# Mutating a nanobody against an SseB domain protein

The target is an SseB protein N-terminal domain-containing protein from an uncultured bacterium.

Target sequence: MTKLDEVIAHAYASQGKQEDVNQVYLTLLRSSLFFPTKREMLPNDDEPFRPLYASIDGRYFMLVFDTLERLTEWAGEQFLHMGYVELLGSDLIKGIGENVFLVLNQGVPFYKEFSPDEIKHLKKIVARTDQLRDIP

Starting nanobody, numbered sequentially rather than by an antibody scheme: QVQLQESGGGLVQAGGSLRLSCAASAAVISKYNMGWYRQAPGKERAAAAAAYVDGDTAAADSVKGRFTISRDNAKNTVYLQMNSLKPEDTAVYYCAAAKDSSDYTVYWGQGTQVTVSS

Structure prediction before any mutation:
Amino acid sequence: MTKLDEVIAHAYASQGKQEDVNQVYLTLLRSSLFFPTKREMLPNDDEPFRPLYASIDGRYFMLVFDTLERLTEWAGEQFLHMGYVELLGSDLIKGIGENVFLVLNQGVPFYKEFSPDEIKHLKKIVARTDQLRDIP
Amino acid sequence: QVQLQESGGGLVQAGGSLRLSCAASAAVISKYNMGWYRQAPGKERAAAAAAYVDGDTAAADSVKGRFTISRDNAKNTVYLQMNSLKPEDTAVYYCAAAKDSSDYTVYWGQGTQVTVSS
Repeated sequence: MTKLDEVIAHAYASQGKQEDVNQVYLTLLRSSLFFPTKREMLPNDDEPFRPLYASIDGRYFMLVFDTLERLTEWAGEQFLHMGYVELLGSDLIKGIGENVFLVLNQGVPFYKEFSPDEIKHLKKIVARTDQLRDIP
Repeated sequence: QVQLQESGGGLVQAGGSLRLSCAASAAVISKYNMGWYRQAPGKERAAAAAAYVDGDTAAADSVKGRFTISRDNAKNTVYLQMNSLKPEDTAVYYCAAAKDSSDYTVYWGQGTQVTVSS
């Protein structure tokens, strides 16, 4: 059980009580997250990170995992054909595009899909936290 | 097109070490992402470690810090150094090779048995 598994399981048990959902958000932002990329498409200063997206009916889904082992289990035999990036959750949220669904730990019982509205909310939390760090 | 032959498996006591070797023929491994997969009894084959063409390496969390993948392009060979072995590391270990292309082909060795006793 990872820390994200614990807080997600707790939020499910409370049927989405807001304080438990908030713990999922904060834990996500504090976690190292792994996501698949093409090997030849690494992030750089001129072009932000380029995760692999799934497109379904005009909606974009980005897969992320809280451990590399979970990513390799999802990728299976195809793992050798892909790259990955490890990134702090707060940094991922800053860089993720608009209108993207974020899918955490697909294939794991405690997976969670984050909607574009939830991602917008997470971006606001990150921005507020950065402002607090800048206060003398 | 790529032929892979593993060696170095065997029986070892928990806490021990083994070094697996994978000799490649019919291809130059410097052009391939190389990996070690393992299949434990009753489980699907899973990635344990990878060494990419660009020099990056990866290891599954269950083996991180204990297993080290390395390659010797001059000998056309890839290695898996396995330290602090546990009974749960018991599996058939497969060498694998794949290009950084979208052809989806993975070339496999025949596998070598590693058995870790209590």

None of these binders was made or assayed, so every structure and binding effect is a prediction.

## 1. D56S/A98I

The first variant removes a negative charge from CDR2 and enlarges a small CDR3 side chain. The starting design, which serves as the reference, has no reliable placement on the target, so its Asp56 and Ala98 have no assignable contacts.

Predicted binding is weaker. The variant cannot be placed reliably either, so contacts offer no explanation, and the mutations are dropped.

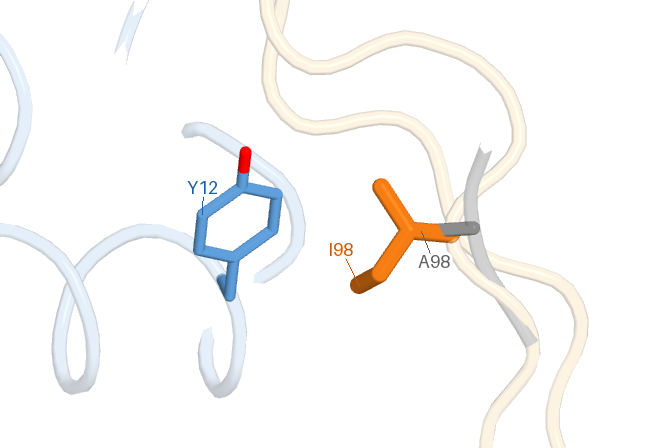
A98I near target Tyr12, with the old binder laid onto the new pose, the old side chain gray, the new one orange and the target residue blue. In every panel, a dashed line is a polar contact in that particular model; the text counts only contacts that most of the models share.

## 2. Y52W/K99S

Binder Tyr52 in CDR2 becomes a larger aromatic, and Lys99 in CDR3 becomes small and neutral. Neither old residue has a defined partner.

The result is a large predicted gain, and this variant becomes the reference. Trp52 lies against target Arg39, Phe79 and Tyr84 and hydrogen-bonds to the Met82 backbone, while the backbone of Ser99 bonds to target His81. The indole plausibly helps by combining a broad surface with a hydrogen-bond donor, though removing the lysine may also contribute.

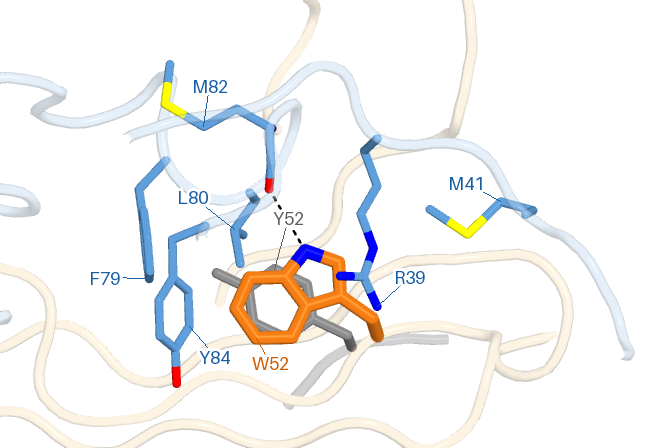
Y52W among target Arg39, Phe79, Leu80, Met82 and Tyr84.

## 3. D54F/Y104S

In the reference, Asp54 forms a salt bridge with target Arg39. Binder Tyr104 rests against target His81 and makes backbone hydrogen bonds to it and to Gln78.

With phenylalanine and serine in their places, predicted binding is much weaker, and the reference stays. The nanobody no longer has a dependable position. Phenylalanine cannot pair with arginine's charge as a carboxylate does, and serine has no ring to cover the histidine; either could be responsible.

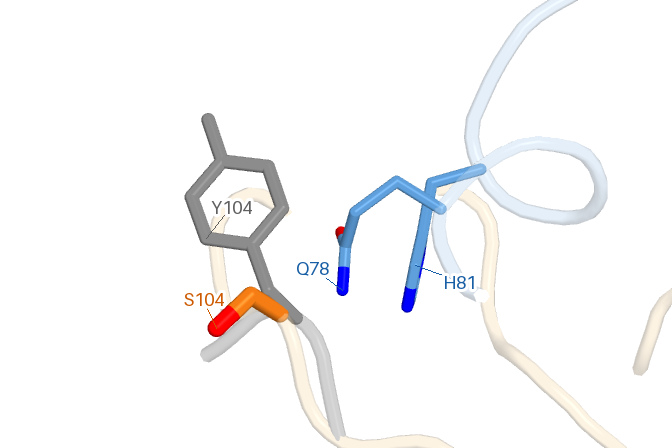
Y104S beside target Gln78 and His81.

## 4. A97F/A98I

Two CDR3 alanines become bulky hydrophobic residues. Ala97 only grazes target Leu80, whereas Ala98 sits against both Leu80 and His81.

The modelled interface deteriorates sharply, and the pair is discarded. No trustworthy binding arrangement remains. Crowding is a reasonable inference, since a snugly placed methyl group may leave no room for anything larger, even next to a hydrophobic partner.

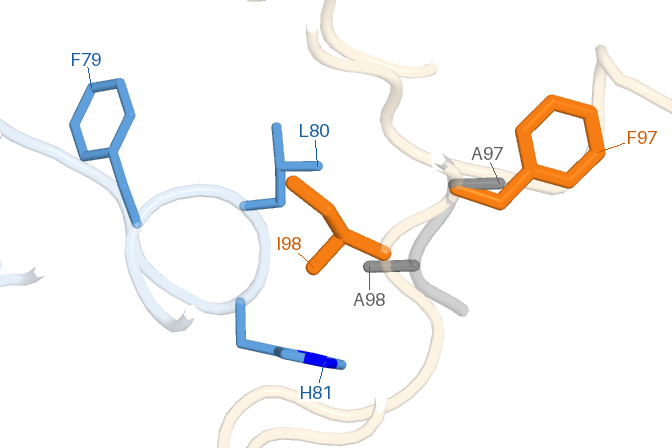
A97F/A98I laid onto the earlier design's pose, with target Phe79, Leu80 and His81.

## 5. N33S/D56N

This variant shortens Asn33 in CDR1, which hydrogen-bonds to the backbone of target Leu80. It also neutralizes Asp56, the binder's second salt-bridge partner for target Arg39.

It is a poorer predicted binder and is not kept. Ser33 merely brushes Leu80, and Asn56 has no lasting target contact. Binder Trp52 gains a bond to the Leu80 backbone, but Ser99 loses its bond to target His81. Shorter reach at 33 and the missing charge at 56 may both matter.

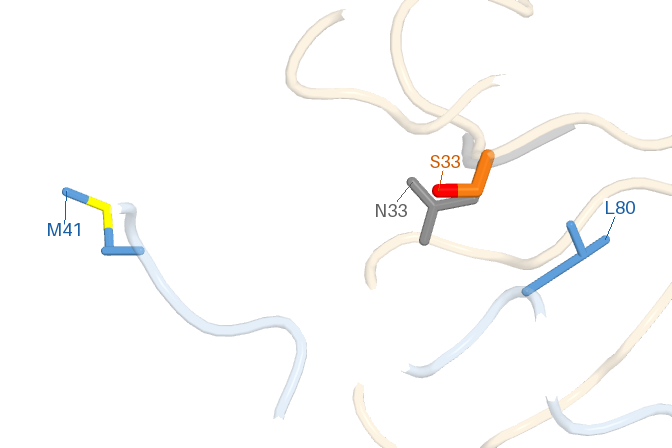
N33S with target Met41 and Leu80.

## 6. W52Y/D100L

Binder Trp52, which contacts target Arg39, Phe79, Met82 and Tyr84, reverts to tyrosine. Binder Asp100, only just in contact with Arg39, becomes leucine.

A large predicted loss follows, leaving the reference unchanged. The binder's placement is uncertain again even though Ser99 is still present. This suggests that the tryptophan matters, although D100L prevents a clean attribution.

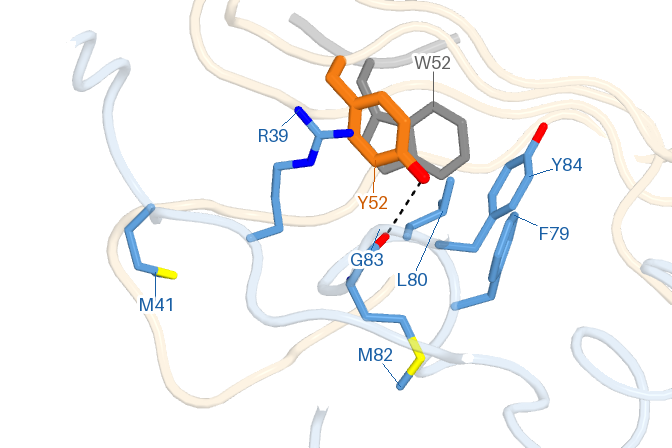
W52Y surrounded by target Arg39, Phe79, Leu80, Met82 and Tyr84.

## 7. K31T/A58Y

Lys31 in CDR1, which has no persistent target contact, becomes threonine. Ala58 in CDR2, which leans on target Tyr84, becomes tyrosine.

The modelled interface improves, and both mutations join the reference. Tyr58 reaches target Leu68, Thr72 and Phe79. Binder Trp52 trades its Tyr84 contact for a bond to the target's Leu80 backbone, and binder Val106 meets target Glu77. Meanwhile, binder Tyr37 loses its bond to the Glu77 backbone, and binder Asp61 leaves target Glu69. A ring covering a largely nonpolar helical patch is the likeliest benefit, but it is not separated from K31T.

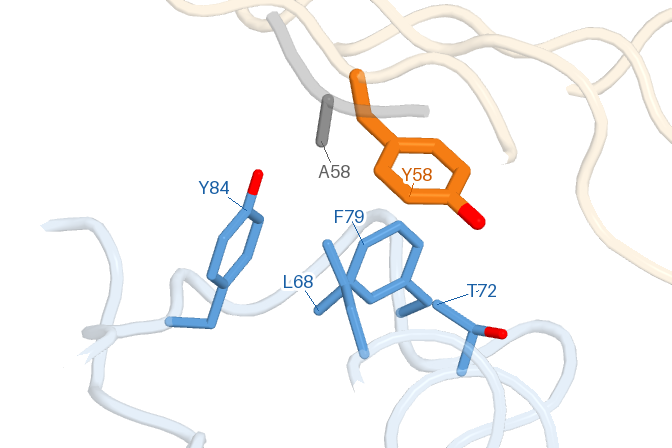
A58Y with target Leu68, Thr72, Phe79 and Tyr84.

## 8. V28T/M34L

Both mutations are in CDR1 and roughly preserve size. Val28 has no regular partner on the target, and Met34 makes only marginal contact with target Leu80.

Predicted binding is stronger, making this the new reference. Thr28 still lacks a partner and Leu34 still only skims Leu80, so these contacts do not explain the gain. An effect on the loop's shape is possible.

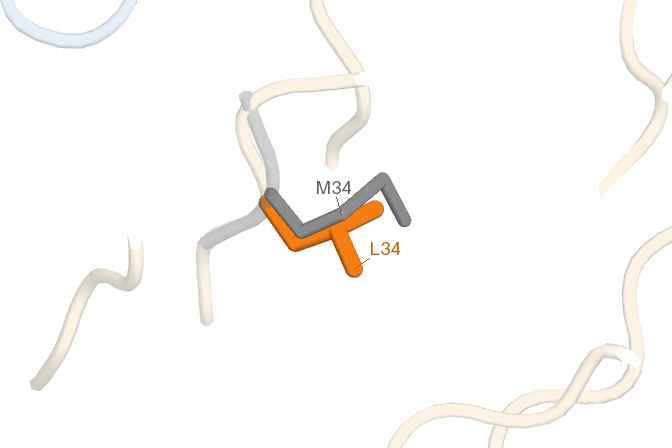
M34L, with no target residue close enough to be drawn.

## 9. N33L/Y58W

Binder Asn33 both touches target Leu80 and bonds to its backbone, while Tyr58 covers target Leu68, Thr72 and Phe79. The first becomes nonpolar and the second grows.

This is a far poorer predicted binder, and it is set aside. It finds no well-defined position on the target. Leucine's side chain cannot supply the amide's hydrogen bond, and tryptophan may fit the helical patch badly, but their effects cannot be told apart.

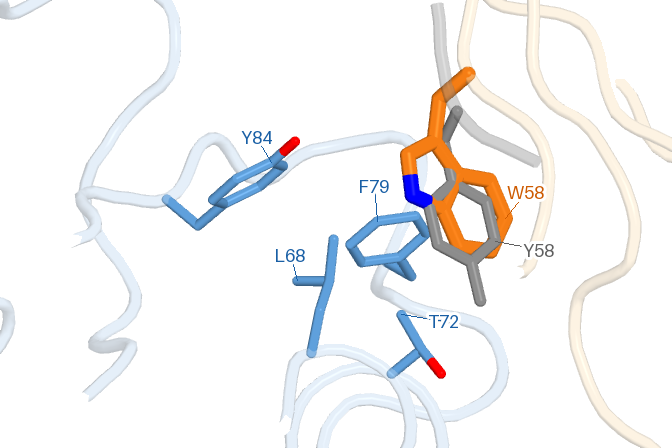
Y58W with target Leu68, Thr72, Phe79 and Tyr84.

## 10. W52I/D100N

Isoleucine replaces Trp52, which now lies against target Arg39, Phe79 and Leu80 and bonds to the backbones of Leu80 and Met82. Asparagine replaces binder Asp100, which has no stable target contact.

The predicted loss is large, so the reference holds. The complex can no longer be modelled with confidence. W52I is the likelier cause, as isoleucine keeps the hydrophobicity but offers neither a flat ring nor a side-chain donor.

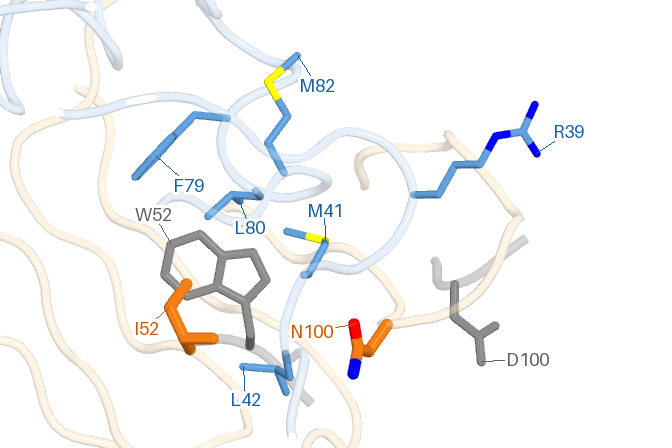
W52I/D100N near target Arg39, Phe79, Leu80 and Met82.

## 11. L34M/Y58D

Binder Leu34, at the edge of contact with target Leu80, returns to methionine. Aspartate replaces Tyr58, whose ring meets target Leu68, Thr72 and Phe79.

Predicted binding becomes much weaker, and neither change is retained. Met34 still grazes Leu80, while Asp58 leaves the helical patch to touch and hydrogen-bond with target Tyr84. Binder Trp52 loses its bonds to the target backbone, and Val106 parts from target Glu77. A short, charged side chain probably suits the patch poorly and lets the interface shift, though the reversion may add to the cost.

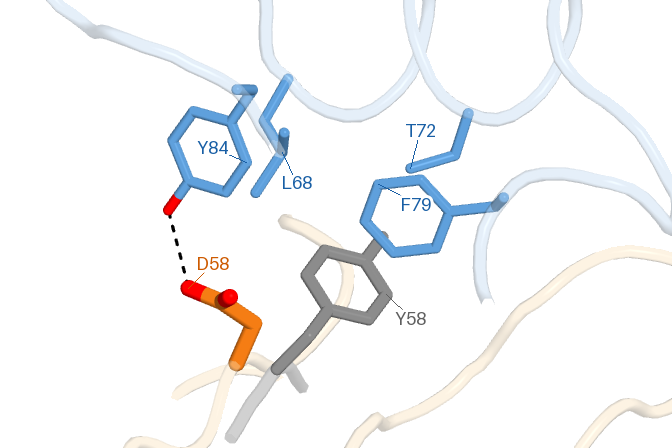
Y58D with target Leu68, Thr72, Phe79 and Tyr84.

## 12. T57P/Y58K

In CDR2, proline replaces Thr57, which lightly touches target Tyr84. Lysine replaces Tyr58, the partner of target Leu68, Thr72 and Phe79.

The modelled interface deteriorates greatly, and the reference is retained. No reliable placement emerges. The result fits a preference for an uncharged ring at 58, but proline could also distort the binder's backbone.

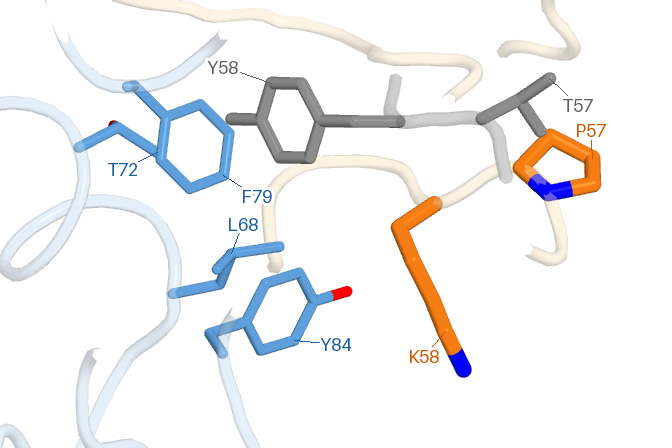
T57P/Y58K near target Leu68, Thr72, Phe79 and Tyr84.

## 13. Y104W/V106L

Two CDR3 side chains grow. Tyr104 lies against target His81, with backbone bonds to Gln78 and His81, and Val106 touches target Glu77.

The outcome is a predicted loss, and the variant is dropped. Trp104 keeps the old contacts and adds packing against target Gln78 and Met82, while Leu106 extends to Gln78, Leu80 and His81. Binder Tyr37 regains its bond to the Glu77 backbone. However, binder Asn33 and Trp52 stop packing against Leu80, and binder Trp108 loses a hydrogen bond to Glu77. The added bulk seems to gain local contact at the expense of the fit elsewhere.

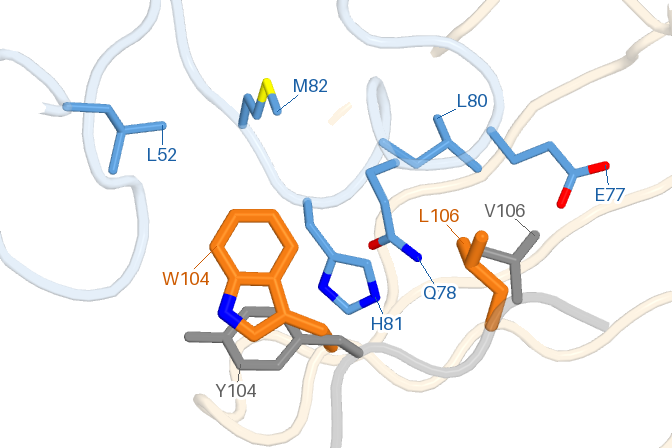
Y104W/V106L with target Glu77, Gln78, Leu80, His81 and Met82.

## 14. D56I/Y104W

Isoleucine replaces Asp56, which is salt-bridged to target Arg39. Tryptophan again replaces Tyr104 beside target Gln78 and His81.

This too is a poorer predicted binder than the reference, which stays. Ile56 makes only glancing contact with target Arg39 and Tyr84. Trp104 keeps the backbone bonds and meets target Lys38, Gln78, His81 and Met82, while binder Tyr37 and Tyr58 gain bonds to target Glu77 and Thr72, respectively. Yet binder Trp52 loses its packing against target Leu80, and Glu77 loses its contact with binder Val106 and its bond to Trp108. The losses shared by both Trp104 variants suggest that the larger ring shifts the binder, although neither isolates it.

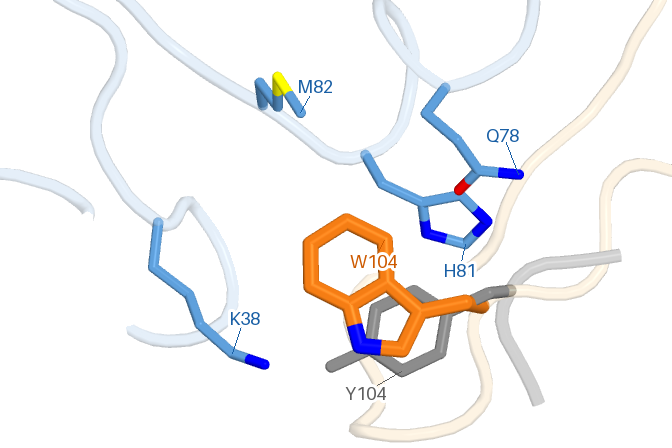
Y104W among target Lys38, Gln78, His81 and Met82.

## 15. L34F/A97P

Binder Leu34 and Ala97, each in only faint contact with target Leu80, become phenylalanine and proline.

Predicted binding is far weaker, so both mutations are left behind. The binder has no settled position, and such slight former contacts hardly explain why. These positions usually lie close to a nanobody's core, where a bulky ring or a constrained backbone could disturb the support for the loops.

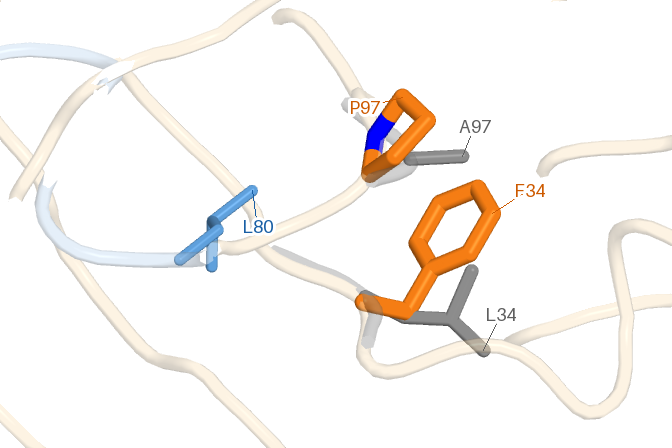
L34F/A97P laid onto the earlier design's pose, beside target Leu80.

## 16. W52Q/T105N

Glutamine replaces Trp52, the partner of target Arg39, Phe79, Leu80 and Met82. Asparagine replaces Thr105, whose backbone bonds to target His81.

The variant suffers a large predicted loss and is not carried forward. Gln52 hydrogen-bonds to Arg39 and the Met82 backbone, and Asn105 keeps the His81 bond. Arg39 switches a salt bridge from binder Asp56 to Asp100, and binder Asp61 gains a backbone bond to target Glu69. Binder Tyr104 loses its packing against His81, and Trp108 its bond to target Glu77. Hydrogen bonds alone apparently cannot replace the indole's broad surface, though T105N may contribute.

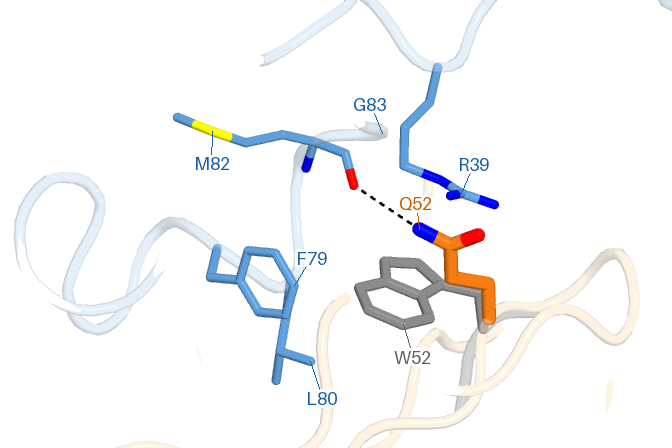
W52Q with target Arg39, Phe79, Leu80 and Met82.

## 17. A97S/S101G

In CDR3, Ala97 gains a hydroxyl and Ser101 loses its side chain. They lightly touch target Leu80 and His81, respectively.

Predicted binding is essentially unchanged, and the reference stays. Ser97 still brushes Leu80, while Gly101 has no consistent contact. Small changes at these marginal contacts appear to be tolerated.

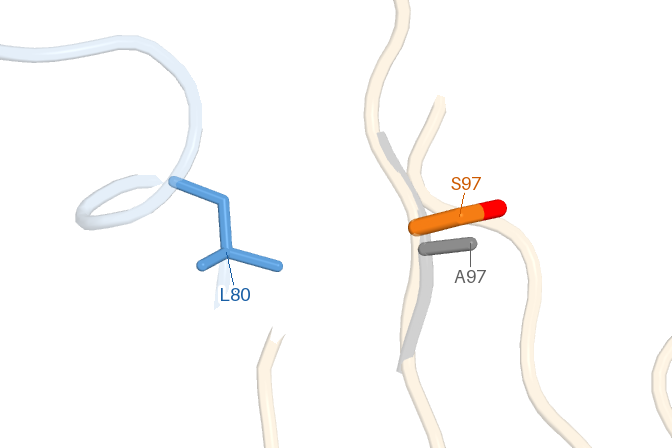
A97S beside target Leu80.

## The final design and what the target favors

The best design is variant 8, which carries V28T/K31T/M34L/Y52W/A58Y/K99S. It is a far better predicted binder than the start, although its interface is modelled with only moderate confidence.

Final sequence: QVQLQESGGGLVQAGGSLRLSCAASAATISTYNLGWYRQAPGKERAAAAAAWVDGDTYAADSVKGRFTISRDNAKNTVYLQMNSLKPEDTAVYYCAAASDSSDYTVYWGQGTQVTVSS

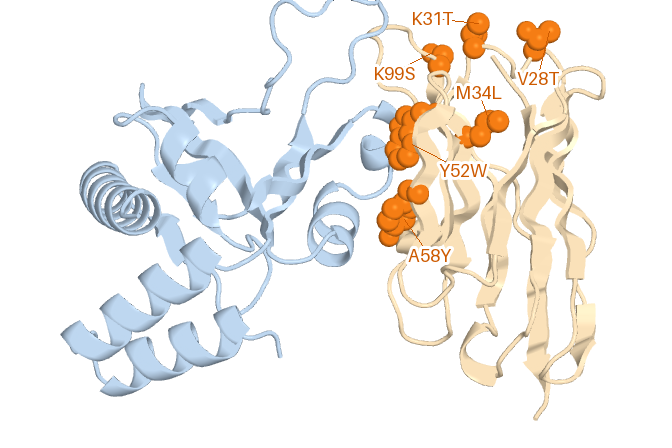
The whole final complex, with the target pale blue, the binder pale orange and the side chains that differ from the start as orange spheres.

The predictions favor a binder that grips the target from Gly76 to Met82 while also engaging Arg39. In CDR2, they favor tryptophan at 52 for packing and bonds to the target backbone, aspartates at 54 and 56 to pair with Arg39, and tyrosine at 58 to cover target Leu68, Thr72 and Phe79.

Around target Leu80 and His81, they favor a hydrogen-bonding amide at binder position 33, small residues at 97 and 98, and tyrosine at 104, with backbone bonds from 104 and 105. Binder Val106 and the framework residues Tyr37 and Trp108 complete the interface around target Glu77. Binder Thr28 and Leu34 are favored as a pair, for reasons the contacts do not reveal.

Because the mutations come in pairs, preferences at single positions remain inferences. With that caution, the predictions argue against replacing the binder's Trp52, neutralizing its two CDR2 aspartates, putting a charge at 58 or a proline at 57 or 97, and enlarging CDR3 side chains simply to add contact.